Q: The target is the flagellar basal body rod protein FlgC from Buchnera aphidicola.

Target sequence: MSLMNILKICESSLKVESEKIRIHTNNLSNSESIEFKNGKYYPYTAKMAILESCKNNENIYEGVKIKKIVNIKDPYKKVYNPSHPLSDSNGYLKLPNVNFLNETLKCLEAHRRYEANLEILKATKNIIMKTLSISD

Starting minibinder: MEDLVKLFKKFLKIFRKYLENNGVPNVEEIMKKAEEKFDKGLEEAKANGDDTSILIDAMEDIMKELSKILNQ

The predicted pose of the binder on its target:
Amino acid sequence: MSLMNILKICESSLKVESEKIRIHTNNLSNSESIEFKNGKYYPYTAKMAILESCKNNENIYEGVKIKKIVNIKDPYKKVYNPSHPLSDSNGYLKLPNVNFLNETLKCLEAHRRYEANLEILKATKNIIMKTLSISD
Amino acid sequence: MEDLVKLFKKFLKIFRKYLENNGVPNVEEIMKKAEEKFDKGLEEAKANGDDTSILIDAMEDIMKELSKILNQ
Repeated sequence: MSLMNILKICESSLKVESEKIRIHTNNLSNSESIEFKNGKYYPYTAKMAILESCKNNENIYEGVKIKKIVNIKDPYKKVYNPSHPLSDSNGYLKLPNVNFLNETLKCLEAHRRYEANLEILKATKNIIMKTLSISD
Repeated sequence: MEDLVKLFKKFLKIFRKYLENNGVPNVEEIMKKAEEKFDKGLEEAKANGDDTSILIDAMEDIMKELSKILNQ
């Protein structure tokens, strides 16, 4: 495992974790959001990231990237709220199928991983700089 | 650090609304204790060089306690 390979892995992880923070923060912020589209009201559809590994031309692992961002399975839930203007005739309102506890936890986990990778990146860069100084 | 604070305040706002909508008693006391614990965690993180891991630990502890209320 070369120092340059460690840098690539850390940099890819920082990008992925930053995107996860954005995705799950948006899911949390929109947990009760309803959008108006094409003359109809639609609840926000929560998103998730699908990841894939990155490899170089020699098939050596170099980190991860986001393959795509997709809607979650079963994107809506029904909640009894007969006083809400958008509730159906039975008093049920469609809301985003978002568990705000889980989304917050996913944000905190991504923040923790981001900080851990940033520390490794900084340490690795310092080692490289010291190595270059010694060789000069 | 500011992003974590904004995130958690948003979570607490949503959690308060959830407790109110479900008729949970003592919402003001529950939220006050959570906010005090968060403020202490933030002060501790700042006193230790803006150590975000201290703040995240406090947030997770608060979420664990609040989760018990939901499982009652």

All structures and changes in binding here are computed predictions, not laboratory measurements.

What happens when binder Glu60 is changed to Lys?

A: The variant is predicted to bind far worse. Glu60, on helix 3, forms a salt bridge with target Arg112, and with lysine there the binder has no reliable placement. A positive charge facing the arginine probably turns attraction into repulsion. The starting design remains the incumbent.

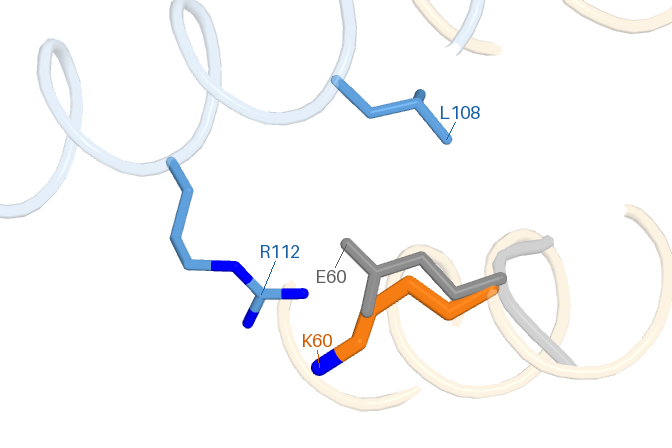
Glu60 to Lys, laid onto the earlier pose near target Leu108 and Arg112, with the old side chain gray, the new one orange and target residues blue. Here and below, any dashes link polar atoms that lie close in one sampled model; a bond that most other predictions lack is treated as absent in the text.

Q: And Glu60 to Asn?

A: This too is strongly disfavored by the calculation, and the binder's position is uncertain. Asparagine is shorter and neutral, so it neither repels target Arg112 nor forms a salt bridge with it. That suggests losing the glutamate is costly in itself. Glu60 stays.

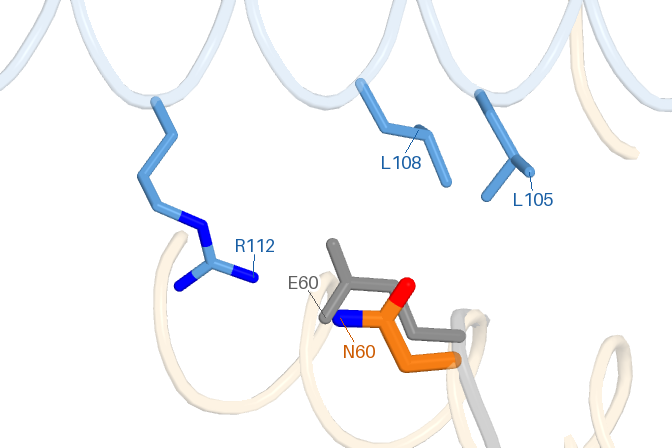
Glu60 to Asn, superimposed on the earlier pose beside target Leu105, Leu108 and Arg112.

Q: What about Tyr18 to Met together with Ile69 to Thr?

A: The modelled interface deteriorates sharply. Tyr18 on helix 1 rests against target Phe100, whereas Ile69 on helix 3 makes no consistent contact. No convincing complex emerges for the variant. Losing the aromatic pairing could be responsible, as could a polar threonine weakening helix 3. Neither mutation is kept.

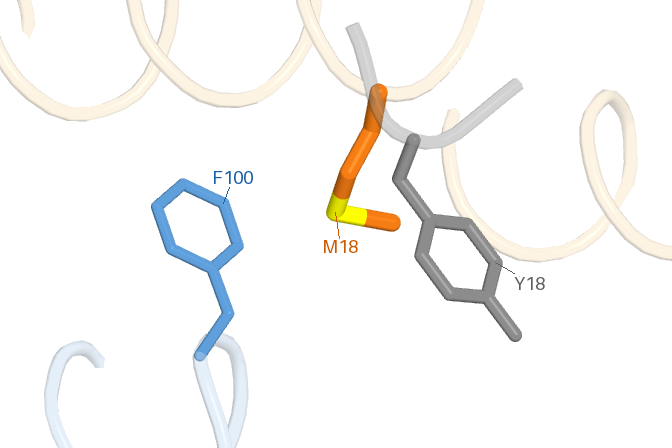
Tyr18 to Met beside target Phe100.

Q: How does Ile14 to Val fare?

A: It is less likely to bind, by the model. Ile14 on helix 1 touches target Leu28 and Phe100, and the valine variant cannot be placed with confidence. Valine is one carbon smaller and may fall short of filling that hydrophobic space, so isoleucine is retained.

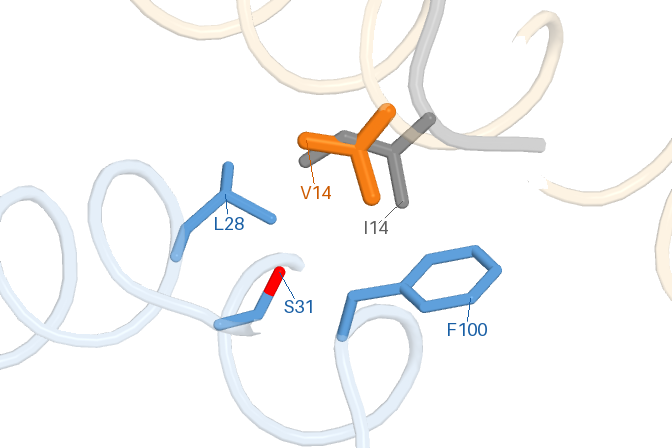
Ile14 to Val among target Leu28, Ser31 and Phe100.

Q: What comes of Thr52 to Glu plus Met59 to Val?

A: The pair is predicted to bind worse and is dropped. On helix 3, Thr52 grazes target Glu115 and Met59 lies against target Leu108; the variant's own contacts are uncertain. Glutamate might repel Glu115, or the short, branched valine might suit Leu108 poorly, but the effects cannot be separated.

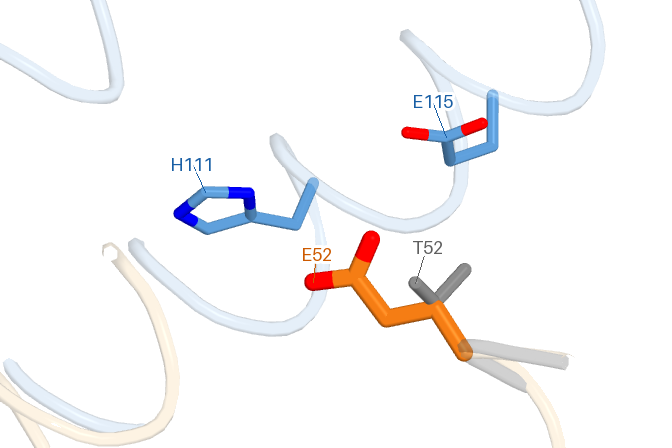
Thr52 to Glu, overlaid on the earlier pose near target His111 and Glu115.

Q: What does Leu7 to Pro do?

A: The calculation heavily disfavors it. Leu7 on helix 1 contacts target Cys107, while the proline variant finds no dependable arrangement on the target. Proline lacks the backbone hydrogen that helical hydrogen bonding requires, so it probably distorts this contact helix. The incumbent is unchanged.

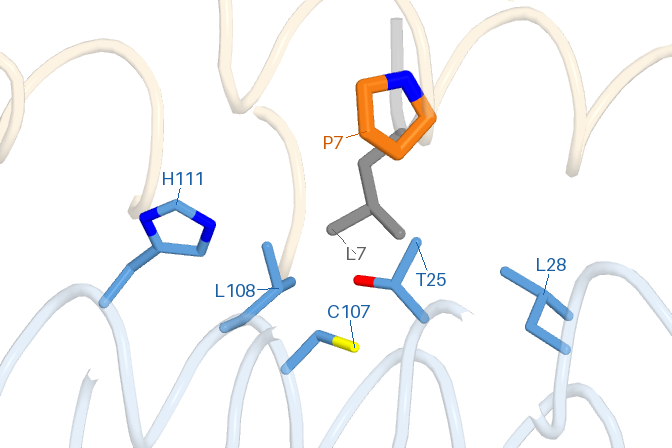
Leu7 to Pro, laid onto the earlier pose near target Leu28, Cys107, Leu108 and His111.

Q: And Met63 to Val?

A: This variant is predicted to bind far better and becomes the incumbent. Met63 on helix 3 touches target Leu101, Thr104 and Leu105. Valine keeps the leucines but gives up Thr104, and binder Leu70 loses its contact with Leu101. Those losses do not explain the gain, though a compact side chain might let the helices seat more comfortably.

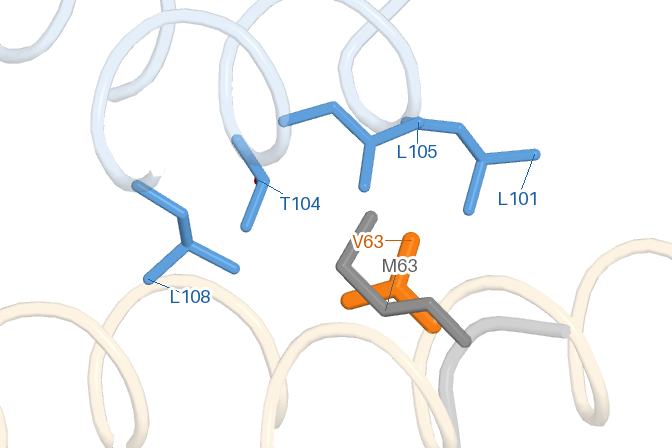
Met63 to Val facing target Leu101, Thr104, Leu105 and Leu108.

Q: With Val63 in place, what about Leu7 to Glu?

A: The modelled interface deteriorates greatly. In the incumbent, Leu7 nestles against target Cys107 and Leu108. The variant sits differently, with Glu7 touching target Lys130 instead. Burying a charge in the original nonpolar patch is presumably too costly. Leu7 is kept.

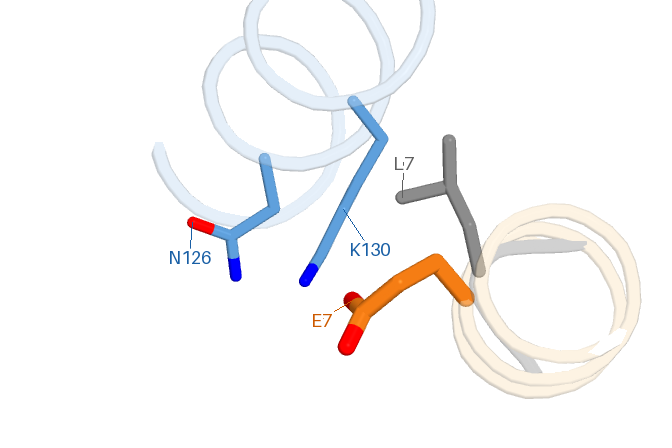
Leu7 to Glu near target Asn126 and Lys130, with the old binder laid onto the new pose.

Q: How do Phe15 to Ala and Ser53 to Phe do together?

A: They are favored by the calculation, and both join Val63 in the incumbent. On helix 1, Ala15 still touches target Phe100, as the larger ring does. On helix 3, Ser53 has no lasting contact, but Phe53 lies across target Arg112, Glu115 and Ala116. Binder Thr52, Val63 and Leu70 also gain packing against target Glu115, Thr104 and Phe100, respectively. The new ring plausibly covers the alanine and the nonpolar stems of the charged residues, while Ala15 may ease crowding. Neither mutation can be credited alone.

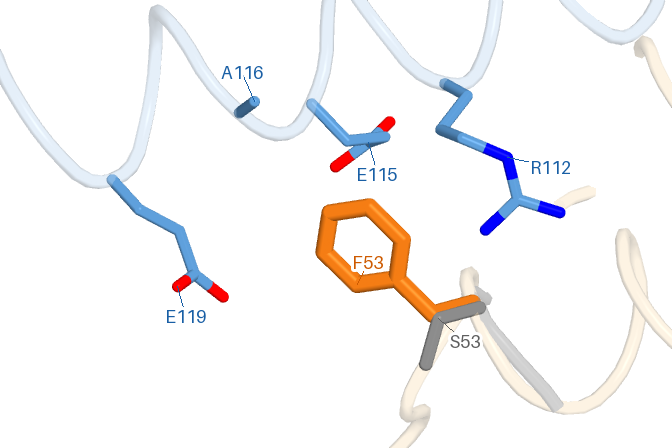
Ser53 to Phe beside target Arg112, Glu115, Ala116 and Glu119.

Q: What is the effect of Lys10 to Ile?

A: Predicted binding is about the same. Lys10 on helix 1 touches target Leu28 and Ser29 and hydrogen-bonds to the serine; isoleucine keeps only Leu28. The hydrogen bond seems dispensable, or hydrophobic packing compensates for it. Lys10 stays.

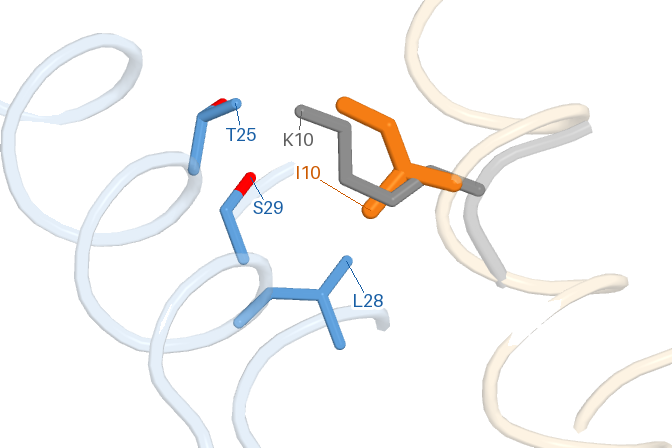
Lys10 to Ile near target Thr25, Leu28 and Ser29.

Q: And Val5 to Ile with Lys33 to Arg?

A: The calculation shows no real preference, so the incumbent stands. Position 5 on helix 1 and position 33 on helix 2 make no persistent target contact before or after, which fits a neutral result for these conservative swaps.

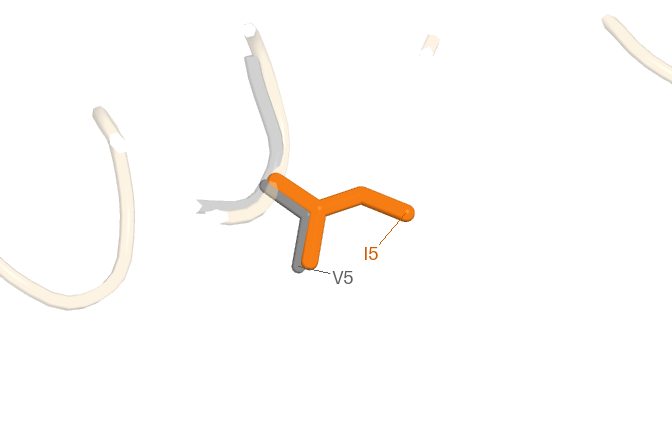
Val5 to Ile, with no target residue close enough to be drawn.

Q: What about Ile14 to Met combined with Tyr18 to Trp?

A: The combination is less likely to bind, by the model, and is not adopted. Met14 still meets target Leu28 and Phe100, and Trp18 still meets Phe100. Over on helix 3, however, Val63 loses target Leu101 and Thr104, while Leu70 picks up Leu101. The longer or bulkier side chains may shift how the binder sits, though either mutation could be the cause.

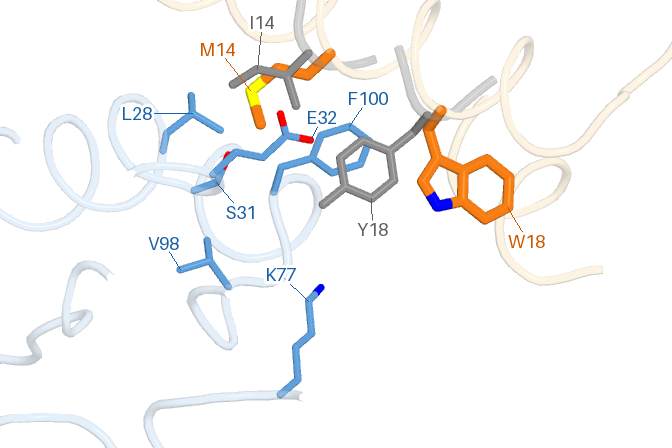
Ile14 to Met and Tyr18 to Trp, with target residues including Leu28, Glu32, Lys77 and Phe100.

Q: How about Ile14 to Leu with Met59 to Ala?

A: The modelled interface holds roughly level. Leu14 keeps target Leu28 and Phe100, and Ala59 still touches target Leu108, although binder Leu7 no longer does. In this pairing, at least, leucine appears to stand in for isoleucine, and position 59 needs little bulk. Neither is carried forward.

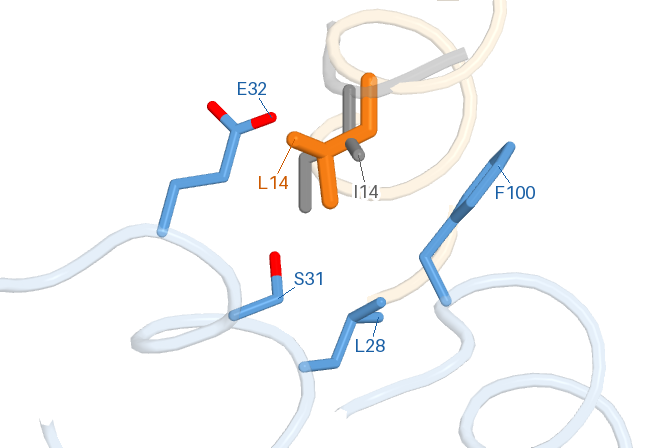
Ile14 to Leu among target Leu28, Ser31, Glu32 and Phe100.

Q: What happens with Asp3 to Pro and Lys10 to Gly?

A: The variant is predicted to bind much worse and is set aside. On helix 1, Asp3 only brushes target His111, while Lys10 engages Leu28 and Ser29. Neither replacement holds a contact, and binder Leu7 trades target Leu108 for Thr25. Glycine removes the packing that isoleucine partly preserves and may loosen the helix, but the proline could contribute too.

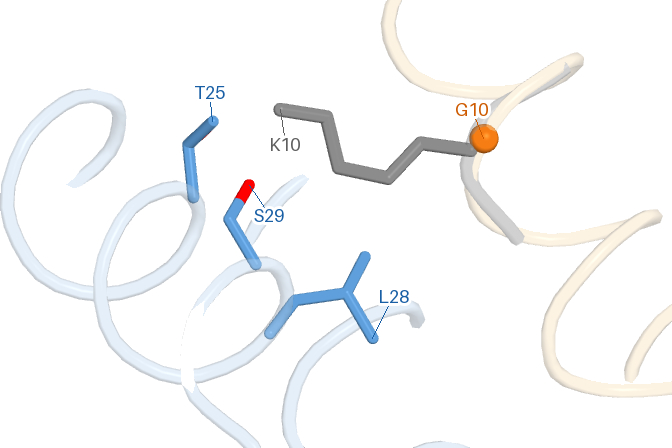
Lys10 to Gly near target Thr25, Leu28 and Ser29.

Q: And Leu7 to Met?

A: By the model, it is about as likely to bind as the incumbent, which stays. Met7 keeps target Cys107 and Leu108 and also reaches Leu28, while binder Phe8 gains target Thr104. A flexible hydrophobic residue seems to suit this patch, but the added contacts bring no clear benefit.

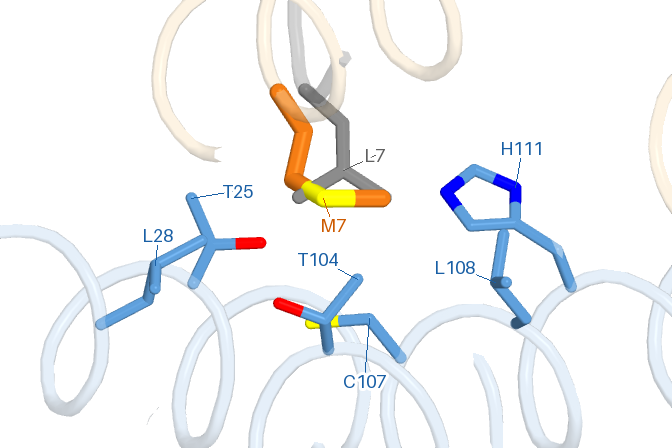
Leu7 to Met, with target residues including Leu28, Thr104, Cys107 and Leu108.

Q: What do Asp57 to Glu and Leu66 to Met do?

A: Predicted binding hardly changes, and neither helix 3 mutation is kept. The salt bridge from Asp57 to target Arg112 dwindles to a glancing touch with glutamate, whereas Met66 settles against target Leu101, which leucine only skims. The effects may cancel, or both may be small.

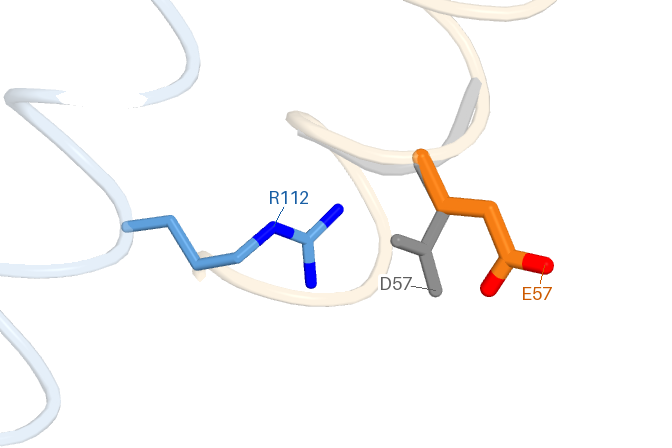
Asp57 to Glu beside target Arg112.

Q: Which design comes out best overall?

A: It is the one carrying Phe15 to Ala, Ser53 to Phe and Met63 to Val. It is predicted to bind far better than the start, and its interface is modelled with confidence.

Final sequence: MEDLVKLFKKFLKIARKYLENNGVPNVEEIMKKAEEKFDKGLEEAKANGDDTFILIDAMEDIVKELSKILNQ

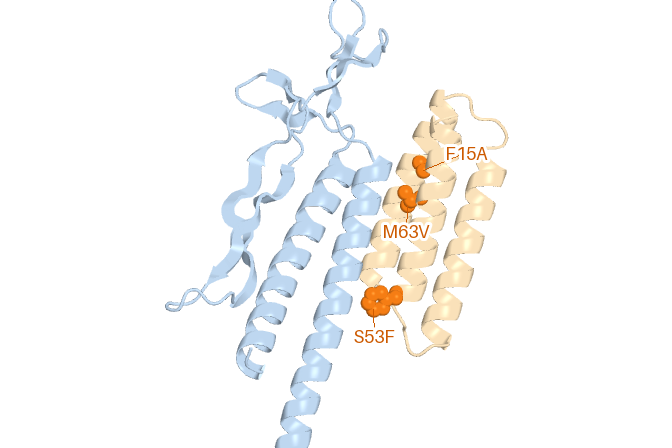
The whole final complex, with the target pale blue, the binder pale orange and side chains that differ from the start as orange spheres.

Q: What does this target want from a binder?

A: The predictions favor two helices covering a hydrophobic stretch of the target, from Leu28 and Phe100 to Leu108, with acidic residues facing Arg112.

On binder helix 1, they favor leucine or methionine at position 7 and a side chain able to reach target Leu28 at position 10, such as lysine or isoleucine. Ile14, or possibly leucine there, surrounds target Phe100 together with Ala15 and Tyr18. Binder Phe11 also lies against that ring, though its importance is untested.

On helix 3, they favor compact Val63 against target Leu101 and Leu105, and Glu60 paired with Arg112; the salt bridge from Asp57 looks less critical. Phe53, assessed only alongside Ala15, extends the interface toward target Ala116.

The calculations argue against lysine or asparagine at binder position 60, proline or glutamate at 7, and valine at 14. Less certainly, because these come with other mutations, they also disfavor glycine at 10 and methionine or tryptophan at 18.